Engineer: The target is primosomal replication protein N: MIVSQENCLVLIGEVVRTPKQSTSPAGISHSQFSIDHKSIQNEAGMNRQAFVRIQVVATGDLSHLTRELIAGNVVKVTGFINRHESRNGNPLLALHAQQIEMIN

The starting nanobody, numbered sequentially along its chain, is: QLQLQESGPGLVKPSETLSLTCTVSGGSIGILAVVWGWIRQPPGKGLEWIGHIYASGRTEYNPSLENRVTISVDTSKNQFSLKLSSVTAADTAVYYCARNDSASKRRRSVGFDYRGQGTLVTVSS

Backbone model:
């Protein structure tokens, strides 16, 4: 079976609260925040409201730049989806940012 | 392909405000990883960093100019601007808009990833 390398998500959303900064045991900087996405999508010829809150993870140099973000900012995040474990060990989905663009 | 183009009056009277706009095409001004800056070169002198702005609106200015400088960004127009108040003949220069990596050690300098072609502004009666 050939597995494609494609894993690309582009999502526009509103920052929920100020991103949290952290450093991994390996010394790599991380930033975590959530965005709220709302849109109306066409699904089978009908309008469907889409509403999702997703966690965004920024790593390395990008993580430091997220300090510019505050609640209410609207951002466009381009990245890939991966599993992210909470402190309780529950699997979560996260959007790993490769690029972040402020819309407002 | 990213391009930066300066626009604004080429002649400004002493004591008035110099106002320039940089129009960005081929890329988004909202990218967090970069800063958008202004530099100038007075006749017969080297390049001088004026300041820069992040997509967030946060600014950093050359301390020698900071009380006269305002840089702003308009993401809806994909533009950023310079206002320099209370100009004198010493402010006559070629002005360039520029982009730099916001993590670069040279972001507060005249080294750039991308630069406009420049526009001459003369301060004269």
């Amino acid at each position: 079976m050939i597995v494609s390398q494609e894993n690309c998500l582009v999502l526009i959303g509103e920052v929920v609260r100020t991103p949290k900064q952290s450093t991994s045991p390996a010394g790599i900087s991380h930033s975590q925040f959530s965005i709220d996405h709302k849109s109306i999508q066409n699904e089978a010829g009908m309008n469907r409201q889409a509403f999702v809150r997703i966690q965004v993870v920024a790593t390395g140099d990008l993580s430091h730049l997220t300090r510019e973000l505050i609640a209410g900012n609207v951002v466009k995040v381009t990245g890939f989806i991966n599993r992210h474990e909470s402190r309780n060990g529950n699997p979560l989905l996260a959007l790993h940012a490769q690029q972040i663009e402020m819309i407002n | 392909q990213l391009q930066l183009q300066e626009s604004g009056p080429g002649l400004v009277k002493p004591s008035e405000t110099l106002s320039l706009t940089c129009t960005v095409s081929g890329g988004s001004i909202g990218i967090l990883a970069v800063v958008w800056g202004w530099i100038r070169q007075p006749p017969g002198k080297g390049l001088e960093w004026i300041g820069h702005i992040y997509a967030s609106g946060r600014t950093e200015y050359n301390p020698s100019l900071e009380n006269r400088v305002t840089i702003s960004v308009d993401t809806s127009k994909n533009q950023f601007s310079l206002k320099l108040s209370s100009v004198t003949a010493a402010d006559t220069a070629v002005y360039y808009c520029a982009r730099n990596d916001s993590a670069s050690k040279r972001r507060r300098s005249v080294g750039f990833d991308y630069r406009g072609q420049g526009t001459l502004v003369t301060v004269s009666s």

Analyst: All structures and changes in binding here are predictions, not measurements.

Engineer: Should I prioritize A33R when choosing which binders to make?

Analyst: Yes, predicted binding rises, and this variant becomes the template. In CDR1, alanine only grazes target L65. Arginine's longer reach probably helps: it lies against target L62 and hydrogen-bonds to the backbone of target Q98. Binder S102 also gains contact with target L65.

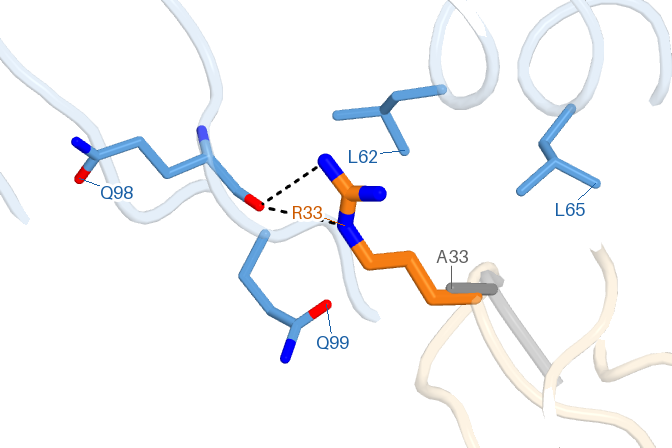
A33R is shown with the old side chain gray, the new one orange, and target L62, L65, Q98 and Q99 blue. Only one of the repeated predictions is pictured each time, with dashes for its possible hydrogen bonds; the description keeps to bonds found in a majority of the models.

Engineer: Is G30M with S56Y bad news for binding?

Analyst: Yes, very bad news in the prediction. In the template, G30 in CDR1 makes a backbone hydrogen bond with target M102, and S56 in CDR2 hydrogen-bonds to target E68. The variant has no reliable pose. Bulkier side chains may crowd these sites, but neither substitution can be blamed alone.

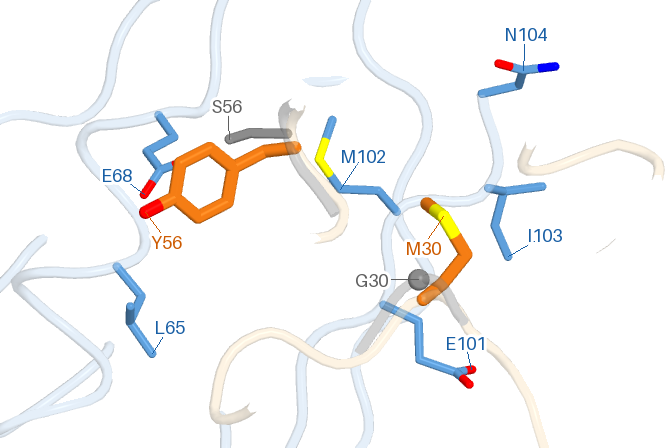
G30M and S56Y are overlaid on the template's pose near target L65, E68, E101 and M102.

Engineer: Does R33Y with S56R make the binder stickier?

Analyst: No, it is predicted to be far less sticky. The pair replaces the arginine that reaches target L62 and Q98 and the serine bonded to target E68. Arginine might seem a natural partner for that glutamate, but no dependable binding arrangement emerges to support the idea.

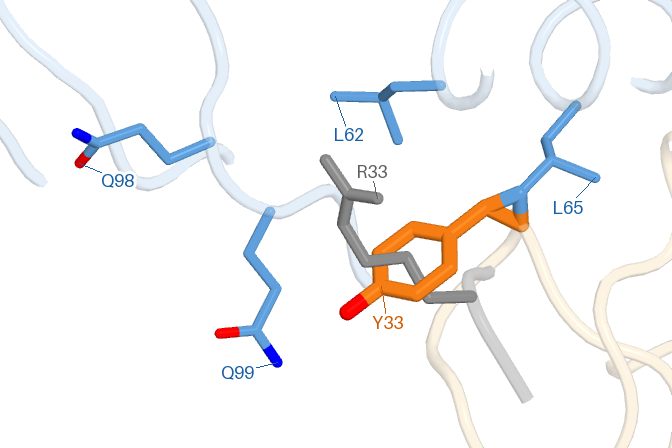
R33Y is shown beside target L62, L65, Q98 and Q99.

Engineer: Should I prioritize S28N with R58E?

Analyst: No, computed binding falls sharply, and the binder's placement becomes uncertain. In the template, S28 in CDR1 hydrogen-bonds to target E101, while R58 in CDR2 forms a salt bridge with target E68. Reversing that charge plausibly turns attraction into repulsion, though S28N may contribute too.

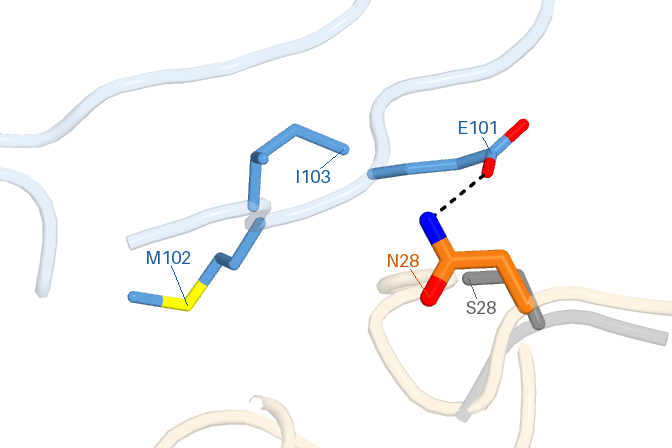
S28N is shown with target E101, M102 and I103.

Engineer: Is combining G30D and S102P bad news?

Analyst: Yes, predicted binding is far weaker, with no trustworthy pose. Binder G30 bonds to the backbone of target M102, and binder S102, in CDR3, rests on target L65. Aspartate could repel nearby target E101, and proline could distort CDR3, but their effects cannot be separated.

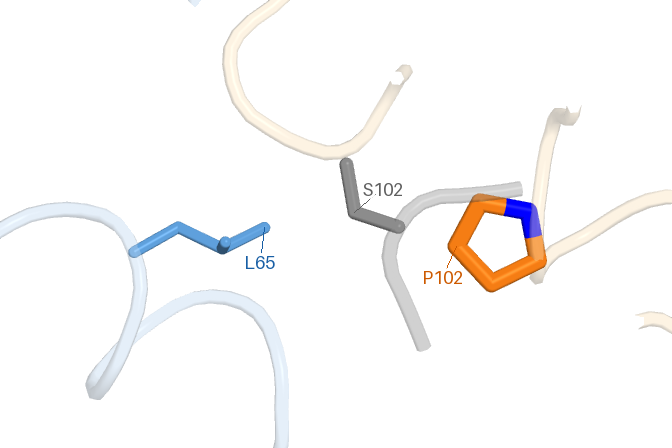
S102P is overlaid on the template's pose beside target L65.

Engineer: Does A55K make it stickier?

Analyst: No, much less sticky, according to the prediction. A55 in CDR2 sits against target M102. The variant cannot be placed with confidence, so I can only infer that a long, charged lysine fits poorly where a methyl group meets a hydrophobic side chain.

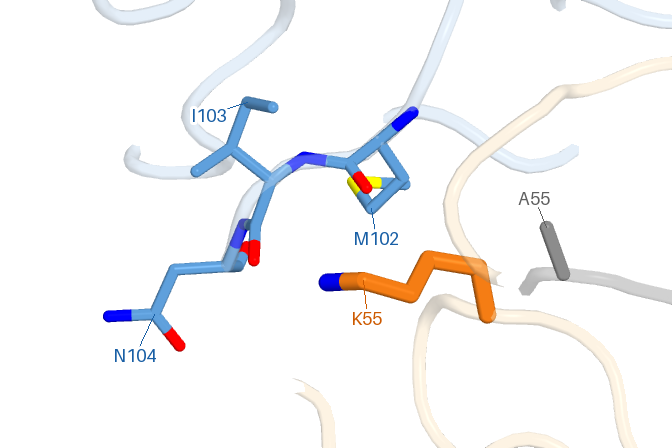
A55K is shown near target M102, I103 and N104.

Engineer: Does S102A deserve priority?

Analyst: Yes, expected binding rises, so the template now carries A33R and S102A. Both serine and alanine at this CDR3 position touch target L65. Removing the hydroxyl probably suits the leucine, since a polar group is costly to shield from water without a bonding partner.

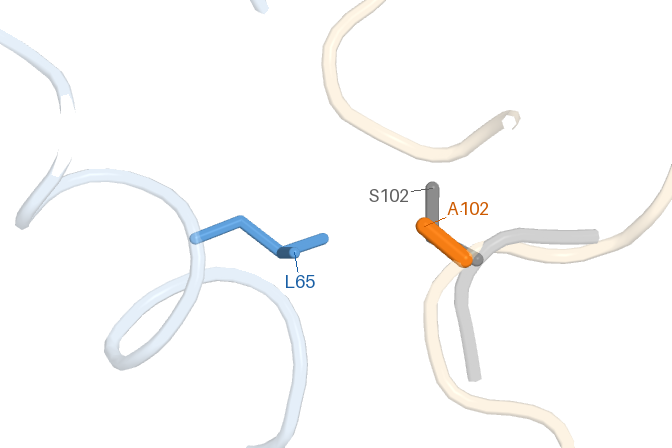
S102A is shown next to target L65.

Engineer: Is G30I with I31H bad news for binding?

Analyst: Yes, modelled binding drops steeply. In the template, G30 pairs with the backbone of target M102, and I31 lies across target Q99 and E101. Adding a branched side chain and changing its neighbour may upset CDR1's fit along this strand, though there is no reliable pose to inspect.

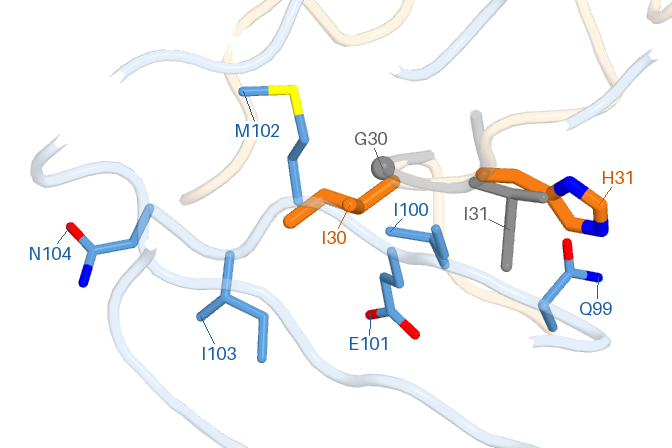
G30I and I31H are overlaid on the template's pose along target Q99 through N104.

Engineer: Do S28D and L32I together make it stickier?

Analyst: No, far less sticky by prediction, with no settled placement. Binder L32 nestles among target L65, L69, I100 and M102 and makes a backbone hydrogen bond with I100. Isoleucine branches closer to the backbone and may fit badly, while S28D puts an acid by target E101. Either could be responsible.

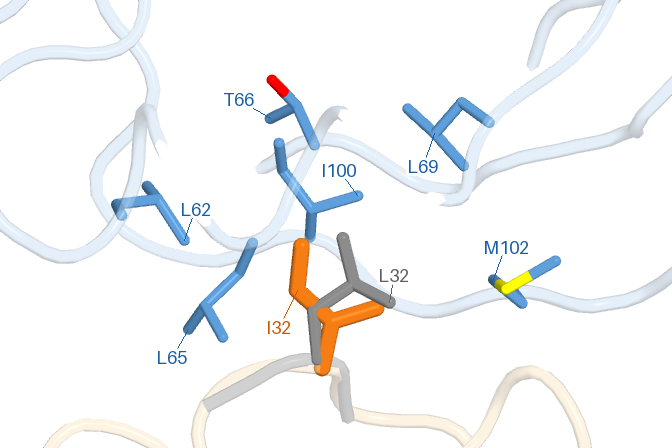
L32I is shown among target L62, L65, T66, L69, I100 and M102.

Engineer: Should I prioritize I29V with V34Y?

Analyst: Yes, predicted binding rises, and both join the template. Neither CDR1 position touches the target steadily, before or after. Binder A55 regains contact with target M102, while binder R33 loses its contacts with target L62 and Q98. The loop may settle differently, but the contacts don't explain the gain or show which substitution matters.

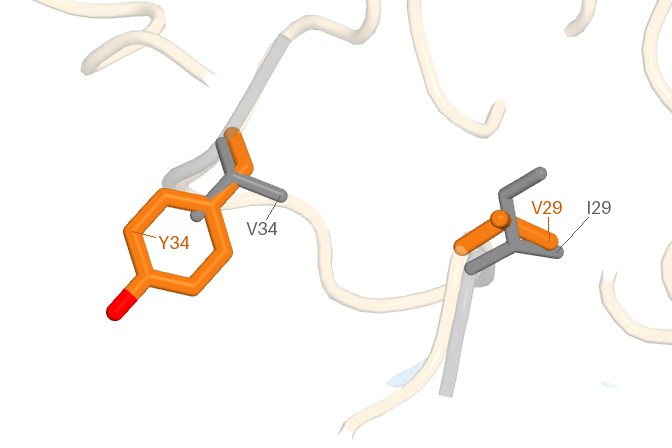
I29V and V34Y are shown with no target residue close enough to draw.

Engineer: Is R33S bad news?

Analyst: No, neither good nor bad: computed binding is about the same, and the template keeps R33. By now arginine only brushes target D61, L62 and L65, and serine skims the two leucines. Binder R58 gains some packing against target E68. Arginine's reach appears dispensable in this template.

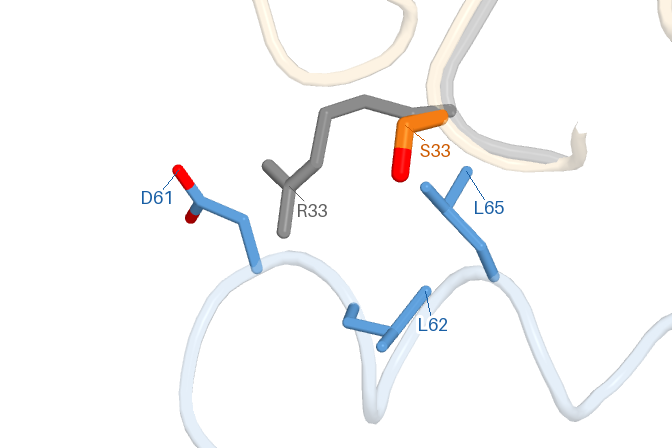
R33S is shown near target D61, L62 and L65.

Engineer: Does S56K make the binder stickier?

Analyst: No, it is modelled as less sticky. Serine hydrogen-bonds to target E68 and touches target M102. Lysine lies against both but lacks the hydrogen bond, and binder A55 loses its contact with M102. An opposite charge apparently doesn't make up for the short side chain's fit.

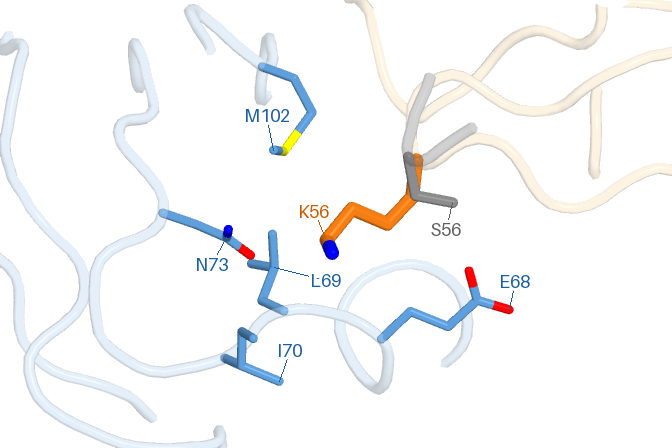
S56K is shown with target E68, L69, I70, N73 and M102.

Engineer: Should S56N be a priority?

Analyst: No, predicted binding falls. Asparagine keeps the hydrogen bond to target E68 but gives up the contact with target M102. Taken with lysine, this suggests that serine's advantage is making both interactions at once.

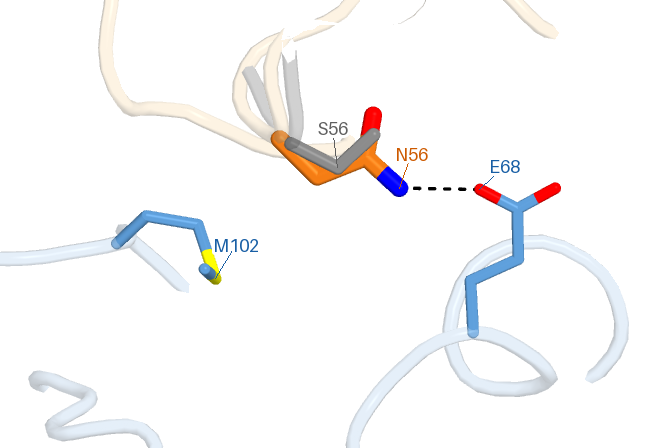
S56N is shown beside target E68 and M102.

Engineer: Is G30H on its own bad news?

Analyst: Yes, binding is expected to weaken. Histidine preserves the backbone hydrogen bond with target M102 and adds packing against target E101 and M102, but binder I31 loses its contact with E101. A side chain here may displace its neighbour or strain a backbone shape that glycine adopts easily.

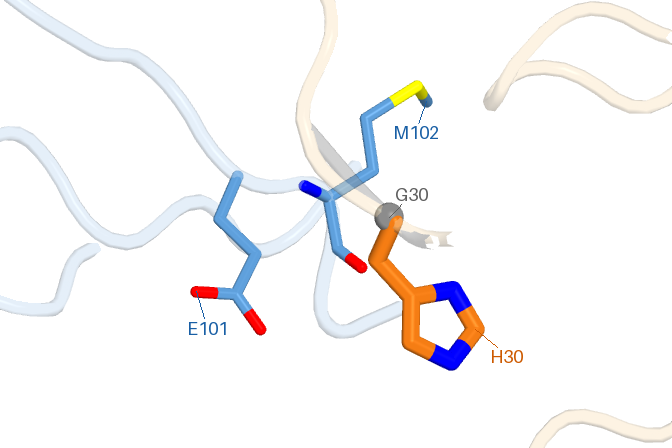
G30H is shown with target E101 and M102.

Engineer: Does S28D alone make it stickier?

Analyst: No, less sticky in the prediction. Serine's hydrogen bond to target E101 disappears. Aspartate still touches that glutamate, but brings a negative charge close to another, so repulsion and the missing bond are the likely costs.

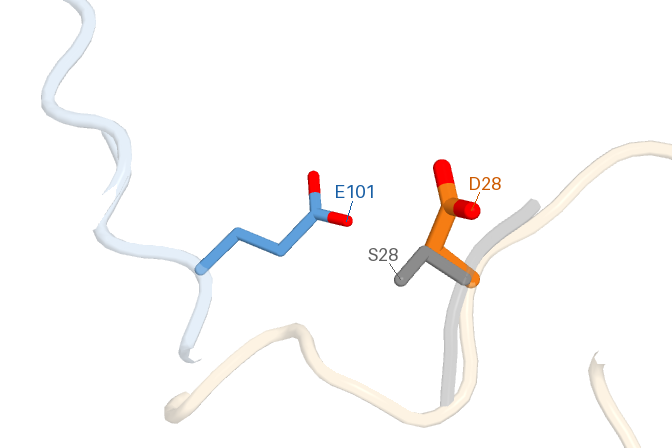
S28D is shown next to target E101.

Engineer: Should I prioritize G30K with R58L?

Analyst: No, computed binding falls a long way. Lysine keeps the backbone bond to target M102 and leans on that residue. Leucine hardly reaches target E68, so arginine's salt bridge is gone. That loss is a plausible cause, but replacing glycine may also cost something, as with G30H.

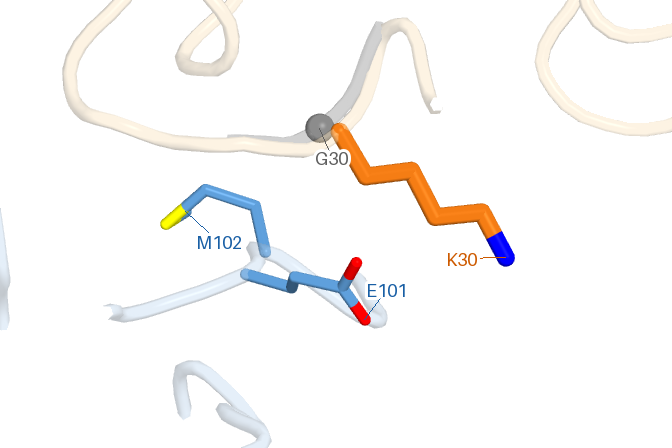
G30K is shown beside target E101 and M102.

Engineer: Is A55P bad news for binding?

Analyst: No, predicted binding is about unchanged, and the template keeps alanine. Proline rests against target M102 as alanine does. Both are compact and nonpolar, which may be why this position accepts them and not lysine.

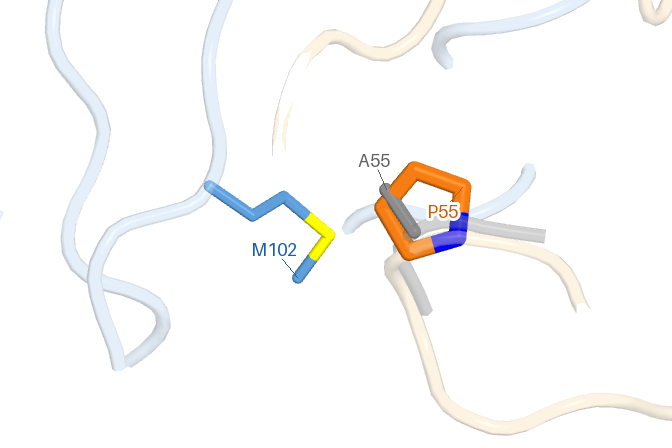
A55P is shown next to target M102.

Engineer: Which design is best overall?

Analyst: The one carrying I29V, A33R, V34Y and S102A. Its predicted binding is far better than the starting design's, and its modelled interface is moderately confident. Its sequence is: QLQLQESGPGLVKPSETLSLTCTVSGGSVGILRYVWGWIRQPPGKGLEWIGHIYASGRTEYNPSLENRVTISVDTSKNQFSLKLSSVTAADTAVYYCARNDAASKRRRSVGFDYRGQGTLVTVSS

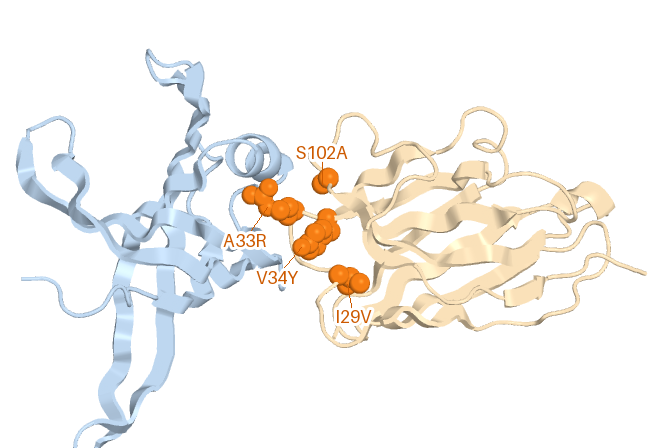
The final complex is shown with the target pale blue, the binder pale orange, and the side chains from I29V, A33R, V34Y and S102A as orange spheres.

Engineer: What does this target want from a binder?

Analyst: The predictions favor a CDR1 that runs along the target's strand, with backbone hydrogen bonds from binder G30 to target M102 and from binder L32 to target I100. Binder I31 covers target Q99 and E101, while the L32 side chain fits among target L65, T66, I100 and M102.

Around that core, they favor compact nonpolar side chains: alanine or proline at binder position 55 against target M102, and alanine at binder position 102 against target L65. Binder A103 touches target D61, though no variant tests it. The target's glutamates are best met by binder S28, hydrogen-bonding to E101, and by binder S56 and R58, giving E68 a hydrogen bond and a salt bridge. Binder V29 and Y34 are favored as a pair despite making no steady contact, and with them present, position 33 takes arginine or serine about equally well.

On the binder, the predictions argue against an acid at 28, replacing glycine at 30, lysine at 55 and anything larger than serine among those tried at 56. Changing I31, L32 or R58, or placing tyrosine at 33 or proline at 102, also looks risky, although that evidence comes only from paired substitutions.